Substitutions in a nanobody modelled against an IrrE N-terminal-like domain

The target is an IrrE N-terminal-like domain-containing protein from Bacillaceae, with this sequence: MIPDTVNVGGIDYKTQKVKDLMSDMDLYGQVTYHNNKIVIDDSMDEQRKEVVFVHELFHAILFEAGYDEHDEEMVRRVSNVLYQVLKDNEFNFNGEG

The starting nanobody, numbered sequentially rather than by an antibody scheme, is: QVQLQESGGGLVQPGGSLRLSCAASGLTHDHYVMSWYRQAPGKERELVATTVSRTGSTQYADSVKGRFTISRDNAKNTVSLQMNSLKPEDTAVYYCNLIVFLETHGEEYWGQGTQVTVSS

The two are predicted to dock like this:
């Protein structure tokens, strides 16, 4: 399940789920940098929404790290692997003592 | 440069109706999402209704389903919110929001807001 808010480099990004966003199969999600919003097509199944969310999250990470241009093929390839890493592993960086 | 202008706010008694309008000037792109948000005093801005330009899809917050209807006039780049069966809880500043989808990212625009007051 994708989150409603994710903090990226100290900046809160809000997720807006929009039913039937895509009419011709070219746009499943998008990020806005000025208002820190991730828009996701809510008509996809849950795993597909998660994949698209990680793709847009990676764009947000790159932007907040200071990269103004993002190679879309690189983002697609890296974010697909990142999704599998997140899906296949459990991380806990909370420092529970 | 895209600009949004809301109109149609005002004072109305409980059970009444209002129709808000949002006119988008300078909008040349045909794939976008228009939304109405509202913000009551002391509260966070909340999404009320959304429509998608290419698909015509609509979505509503649970608190307004069955009472509010969002519609779009393709010829005028205008989105309206018909608000029926108004309650004091609907009192807020209502904002028009537009997200335009460009090749590499989205751009978001806000109107200045229009006051809706529901009071007996």
């Amino acid at each position: 399940m994708i989150p409603d808010t994710v903090n990226v480099g100290g900046i809160d990004y809000k997720t807006q789920k929009v039913k039937d966003l895509m009419s011709d199969m070219d746009l499943y999600g998008q990020v806005t940098y000025h208002n820190n919003k991730i828009v996701i097509d809510d008509s996809m199944d849950e795993q597909r929404k998660e994949v698209v969310f990680v793709h847009e999250l990676f764009h947000a990470i790159l932007f907040e790290a200071g990269y103004d241009e993002h190679d879309e093929e690189m983002v697609r390839r890296v974010s697909n692997v990142l999704y599998q890493v997140l899906k296949d592993n459990e991380f806990n960086f909370n420092g529970e003592g | 440069q895209v600009q949004l202008q809301e109109s149609g706010g005002g004072l109305v008694q409980p059970g009444g109706s209002l129709r808000l309008s949002c006119a988008a000037s300078g909008l040349t792109h045909d794939h976008y999402v228009m939304s109405w948000y509202r913000q009551a005093p002391g509260k966070e801005r909340e999404l009320v209704a959304t429509t998608v330009s290419r698909t015509g899809s609509t979505q509503y917050a649970d608190s307004v389903k069955g009472r509010f209807t969002i519609s779009r006039d393709n010829a005028k780049n205008t989105v309206s919110l018909q608000m029926n069966s108004l309650k004091p809880e609907d009192t807020a500043v209502y904002y028009c929001n537009l997200i335009v989808f460009l090749e590499t990212h989205g751009e978001e625009y806000w109107g200045q807001g229009t006051q809706v007051t529901v009071s007996s």

All structures and binding effects described here are computed, not measured.

Trial 1 combines His31Tyr, Val52Leu, Thr55Arg and Glu108Leu, giving a far poorer predicted binder than the starting design, which remains the baseline. The variant has no reliable pose, so only the old contacts offer clues. His31 and Val52 touch target Leu21, Thr55 hydrogen-bonds to the backbone of target Asp20, and Glu108 forms a salt bridge with target Lys37. Leucine cannot supply that charge, but any of the four substitutions could be responsible.

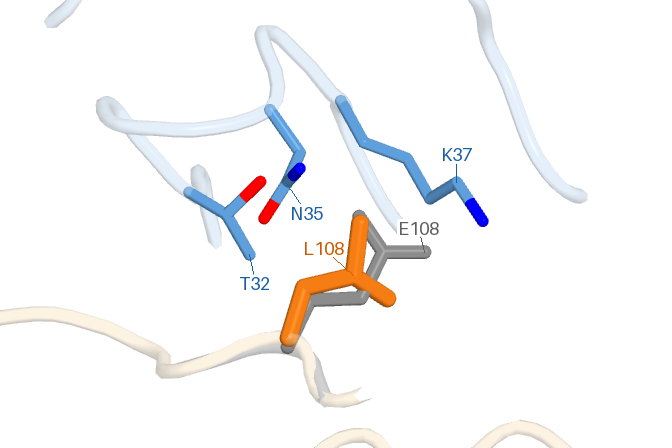
Glu108Leu, laid onto the earlier pose beside target Thr32, Asn35 and Lys37, with the old side chain gray, the new one orange and target residues blue. Here and below, any dashes link polar atoms that lie close in one sampled model; the description keeps to bonds found in a majority of the models.

Trial 2 pairs Val52Ile with Gln59Met in CDR2. Predicted affinity decreases sharply, again without a dependable pose. In the baseline, Gln59 hydrogen-bonds to the backbone of target Lys17 and Lys19. Methionine has similar reach but lacks the amide, which may explain the loss, as may the extra bulk at 52.

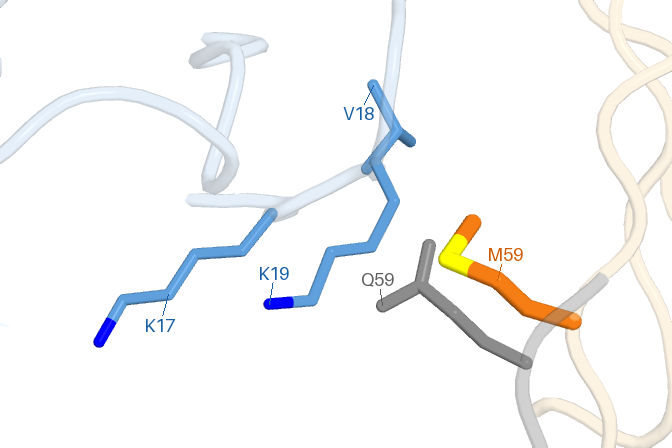
Gln59Met beside target Lys17, Val18 and Lys19.

Trial 3, Ser35Glu with Thr55Ser, underperforms in silico and is set aside. Ser35 in CDR1 only grazes target Gln16, and glutamate adds length and charge there. Serine at 55 keeps a hydroxyl but lacks the methyl group that may help threonine rest against target Asp20 and Ser23. The variant's placement is too uncertain to tell which matters.

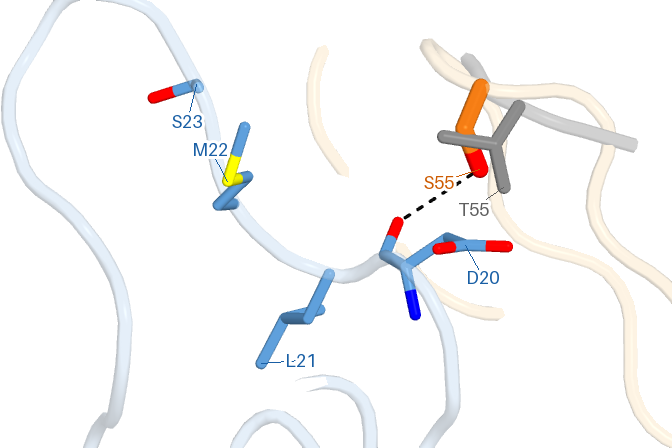
Thr55Ser beside target Asp20, Leu21, Met22 and Ser23.

Trial 4 introduces Phe101Leu and Leu102Gly in CDR3, and the pair is predicted to improve binding. Leu101 still meets target Leu21, Leu27 and Gln30, though it no longer reaches Val39. Gly102 keeps the backbone hydrogen bond to target Gln30, which needs no side chain. Binder His31 and His105 each lose a contact, so the contacts do not explain the gain; glycine may let the loop settle more easily. Both substitutions enter the baseline.

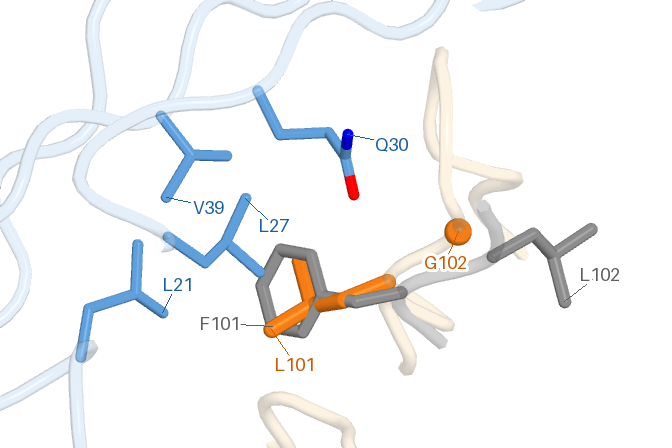
Phe101Leu and Leu102Gly with target Leu21, Leu27, Gln30 and Val39.

In trial 5, Thr55Ala with Leu101Ser is computed to be unfavorable. Ser101 hydrogen-bonds to target Gln30 but gives up the packing against Leu21 and Leu27. Ala55 loses its hold on target Asp20 and instead bonds to Asp24 through its own backbone. Binder His31 and Val52 also let go of target Leu21. New contacts with target Lys14 and Gln16 apparently do not compensate for uncovering this nonpolar patch.

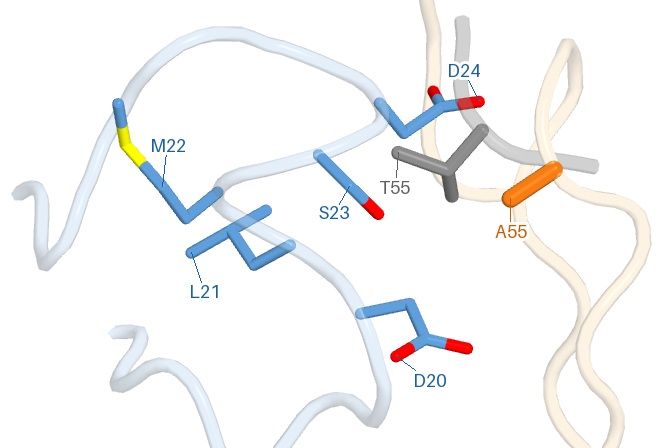
Thr55Ala beside the target stretch from Asp20 to Asp24.

Trial 6 tests Ser35Tyr alone, and predicted affinity decreases. Serine hydrogen-bonds to target Gln16 in the current baseline, and tyrosine does the same while adding packing. Other contacts appear too, but binder Gln59 loses its bond to the backbone of target Lys17. The ring may push the partners out of their preferred alignment, so the baseline keeps serine.

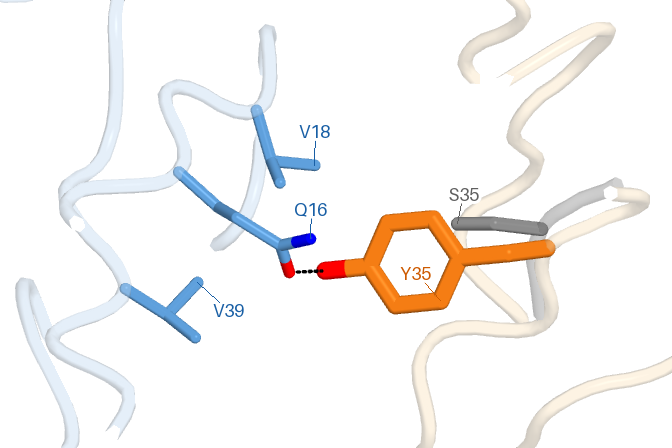
Ser35Tyr with target Gln16, Val18 and Val39.

Trial 7 brings together His31Asn, Arg54Lys, Leu101Phe and Glu108Asp, and it outperforms the baseline in silico. Lys54 forms a salt bridge with target Asp24, whereas arginine only brushed Ser23 and Met25 in the baseline. The shorter Asp108 trades the salt bridge to target Lys37 for hydrogen bonds to Thr32 and Asn35, and binder Asn97 picks up Lys37. The restored Phe101 touches the same residues as leucine, while Asn31 loses the bond to the backbone of target Leu21. No single substitution can be credited, and all four are carried forward.

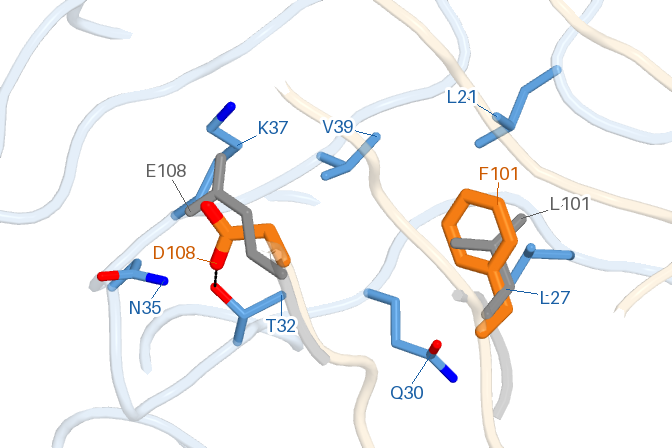
Glu108Asp and Leu101Phe with target Leu21, Leu27, Gln30, Thr32, Asn35, Lys37 and Val39.

Trial 8 changes one CDR1 residue, Asn31Arg, yielding a better predicted binder. Asparagine hardly reaches target Met22, whereas arginine lies against Met25 and hydrogen-bonds to its backbone. A long side chain with a polar tip can do both jobs, which probably accounts for the gain. CDR2 contacts shift as well: binder Val52, Lys54 and Thr55 make new contacts with target Asp24, while Thr55 leaves Asp20 and Ser57 loses a bond to Lys19. Arg31 joins the baseline.

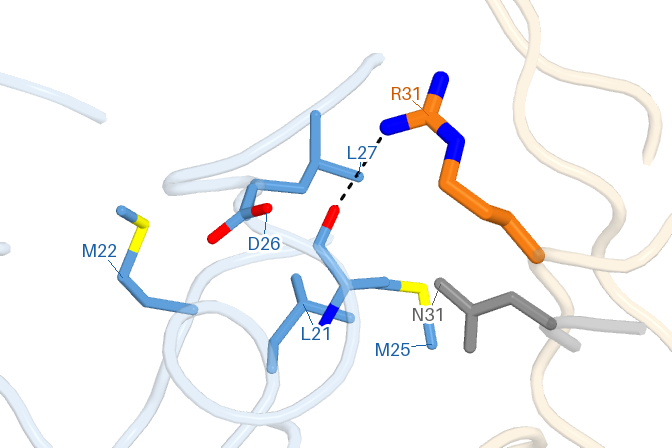
Asn31Arg with target Leu21, Met22, Met25, Asp26 and Leu27.

Trial 9 makes Ser57Asn and Glu107Asn, which together are predicted to impair binding. Ser57 sits against target Asp20 and hydrogen-bonds to it, but asparagine makes only a glancing contact. Position 107 is marginal to target Thr32 with either residue. The lost hydrogen bond is the likelier cause, although the pair does not isolate it.

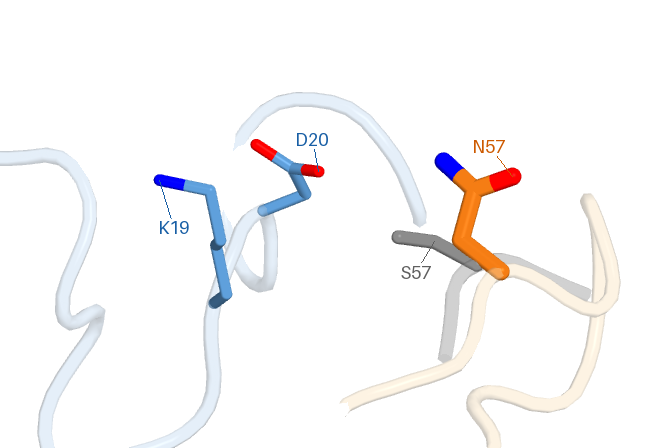
Ser57Asn beside target Lys19 and Asp20.

Trial 10, Thr50His in CDR2, is computed to be unfavorable. Threonine scarcely meets the target, while histidine hydrogen-bonds to target Gln16 and rests on Val18. However, binder Gln59 loses its contacts with target Lys17 and Val18, and Ser57 its packing on Asp20. As with Ser35Tyr, a larger residue seems to gain contacts at the expense of Gln59.

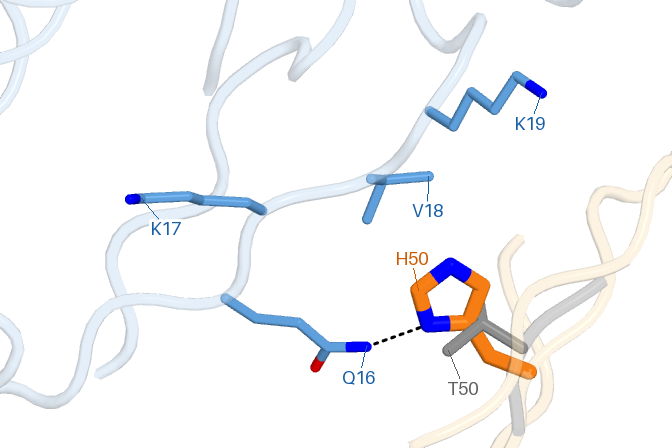
Thr50His beside target Gln16, Lys17, Val18 and Lys19.

With Val52Phe and Gly106Ala in trial 11, predicted affinity decreases steeply, and no trustworthy pose emerges. In the baseline, Val52 sits against target Asp24, and Gly106 uses its backbone to bond with target Gln30 and Val31. An added methyl group could disturb that close approach, or phenylalanine could be too large for position 52.

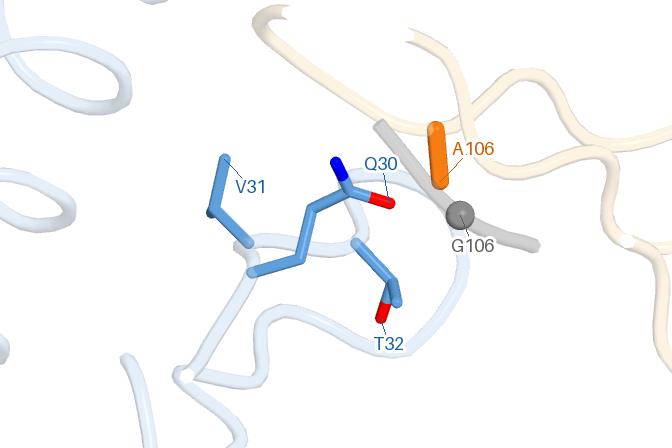
Gly106Ala beside target Gln30, Val31 and Thr32.

Trial 12 tries Val33Thr in CDR1, leaving predicted affinity essentially unchanged. Both residues pack against target Val18. Their branched shapes are nearly identical, which may matter more here than polarity. Valine stays in the baseline.

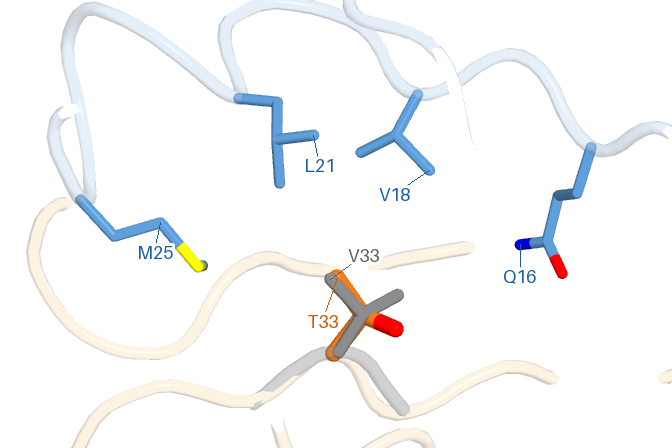
Val33Thr with target Gln16, Val18, Leu21 and Met25.

Trial 13 is the single substitution Phe101Asn, and it is predicted to impair binding severely. The baseline's ring covers target Leu21, Met25, Leu27, Gln30 and Val39. Asparagine keeps only the Leu27 packing and hydrogen-bonds to Gln30. Binder Arg31 shifts its bond from target Met25 to Asp24 and forms a salt bridge with Asp26, while Thr55 loses contacts with Asp24. As with serine at 101, new polar bonds seem a poor substitute for burying hydrophobic surface.

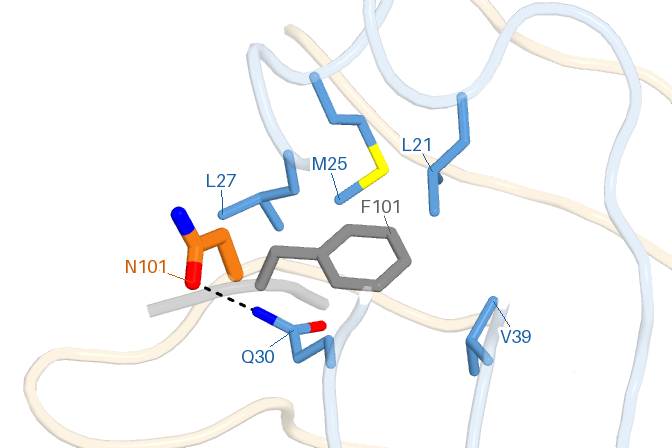
Phe101Asn with target Leu21, Met25, Leu27, Gln30 and Val39.

Trial 14, Ser57Asp, gives a poorer predicted binder. The hydroxyl that bonded to target Asp20 becomes a carboxylate, putting two negative charges close together. Repulsion probably adds to the cost of the lost bond, which asparagine also failed to keep.

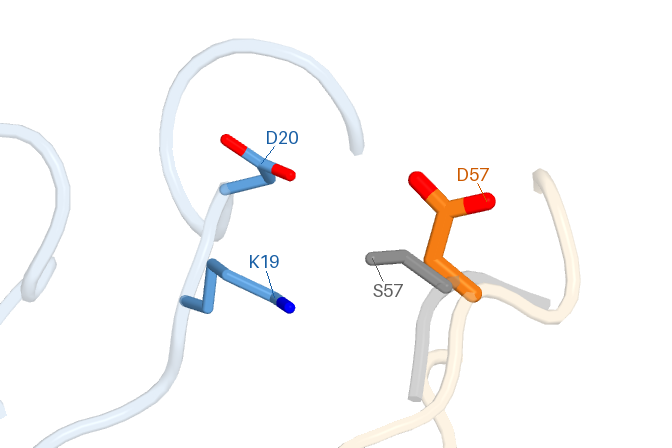
Ser57Asp beside target Lys19 and Asp20.

Trial 15 combines Thr58Leu, Gly102Lys, Asp108Glu and Tyr109Gln, and the set underperforms in silico. Positions 58 and 109 go from faint contact to none that persists, while Lys102 preserves the backbone bond to target Gln30. In this baseline, Asp108 does form a salt bridge with target Lys37; glutamate retains it but loses the packing on Thr32. Binder Gln59 also stops packing on target Val18 and Lys19, and Asn97 releases Lys37. The decline cannot be assigned to one substitution.

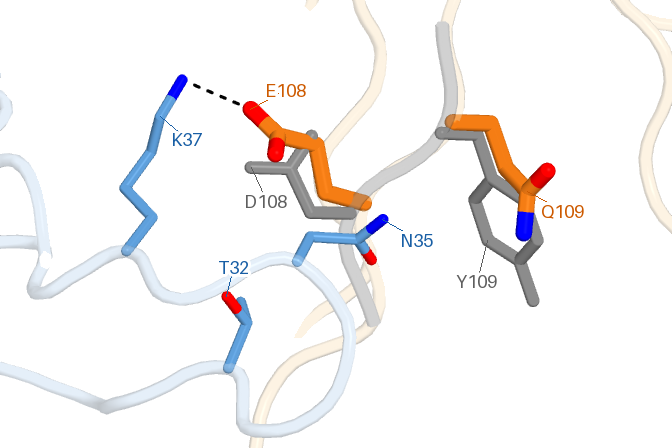
Asp108Glu and Tyr109Gln with target Thr32, Asn35 and Lys37.

In trial 16, Gly56Leu is computed to be about neutral. Either residue only skims target Asp24, suggesting that the added side chain has little to bind. Binder Ser53 gains a backbone hydrogen bond to target Asp24 without evident benefit, and the baseline keeps glycine.

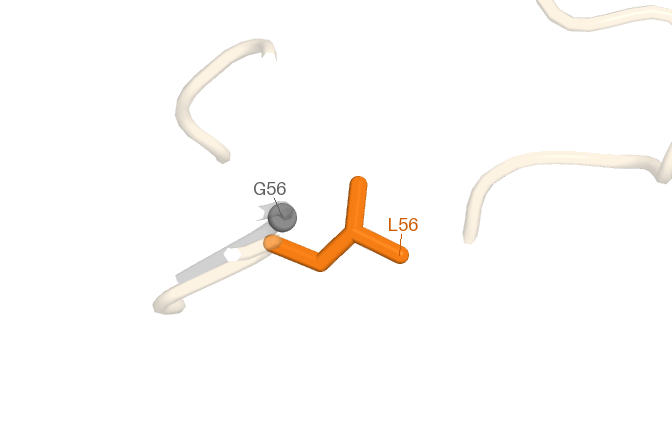
Gly56Leu, with no target residue close enough to be drawn.

The best design overall comes from trial 8 and differs from the start by His31Arg, Arg54Lys, Leu102Gly and Glu108Asp. It is a far better predicted binder than the starting nanobody, though its modelled interface carries only moderate confidence. Its sequence is: QVQLQESGGGLVQPGGSLRLSCAASGLTHDRYVMSWYRQAPGKERELVATTVSKTGSTQYADSVKGRFTISRDNAKNTVSLQMNSLKPEDTAVYYCNLIVFGETHGEDYWGQGTQVTVSS

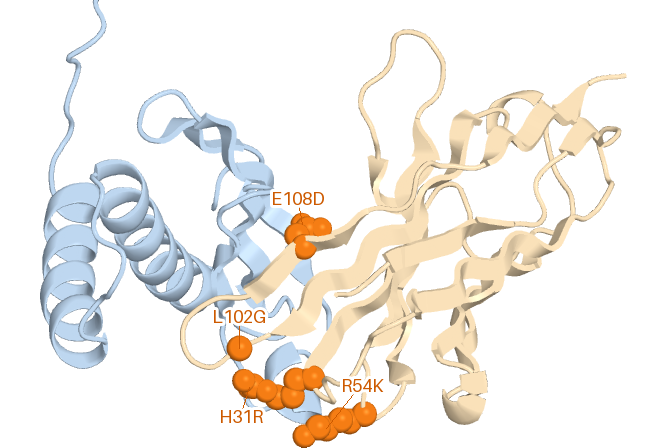
The whole final complex, with the target pale blue, the binder pale orange and side chains that differ from the start shown as orange spheres.

The predictions favor a large hydrophobic residue at binder position 101, covering target Leu21, Met25, Leu27 and Val39. Phenylalanine and leucine both appear in improved designs, whereas small polar residues fare poorly. They also favor arginine over asparagine at 31, where it reaches target Met25, and serine at 57, where it bonds to target Asp20.

With less direct evidence, they favor keeping Val52, Lys54 and Thr55 around target Asp24, Gln59 along the backbone of target Lys17 and Lys19, and an acidic residue at 108 near target Lys37. Glycines at 102 and 106 suit the backbone bonds to target Gln30 and Val31. Binder Tyr37 bonds to target Gln16 and Lys37 but is never varied, while 33 tolerates threonine and 56 tolerates leucine.

The computed results argue against a negative charge at 57 and bulky rings at 35 or 50. Enlarging 52 also looks risky, although it is only tested alongside other substitutions. On this target, the predictions favor preserving the hydrophobic cover and existing backbone bonds over adding contacts that displace them.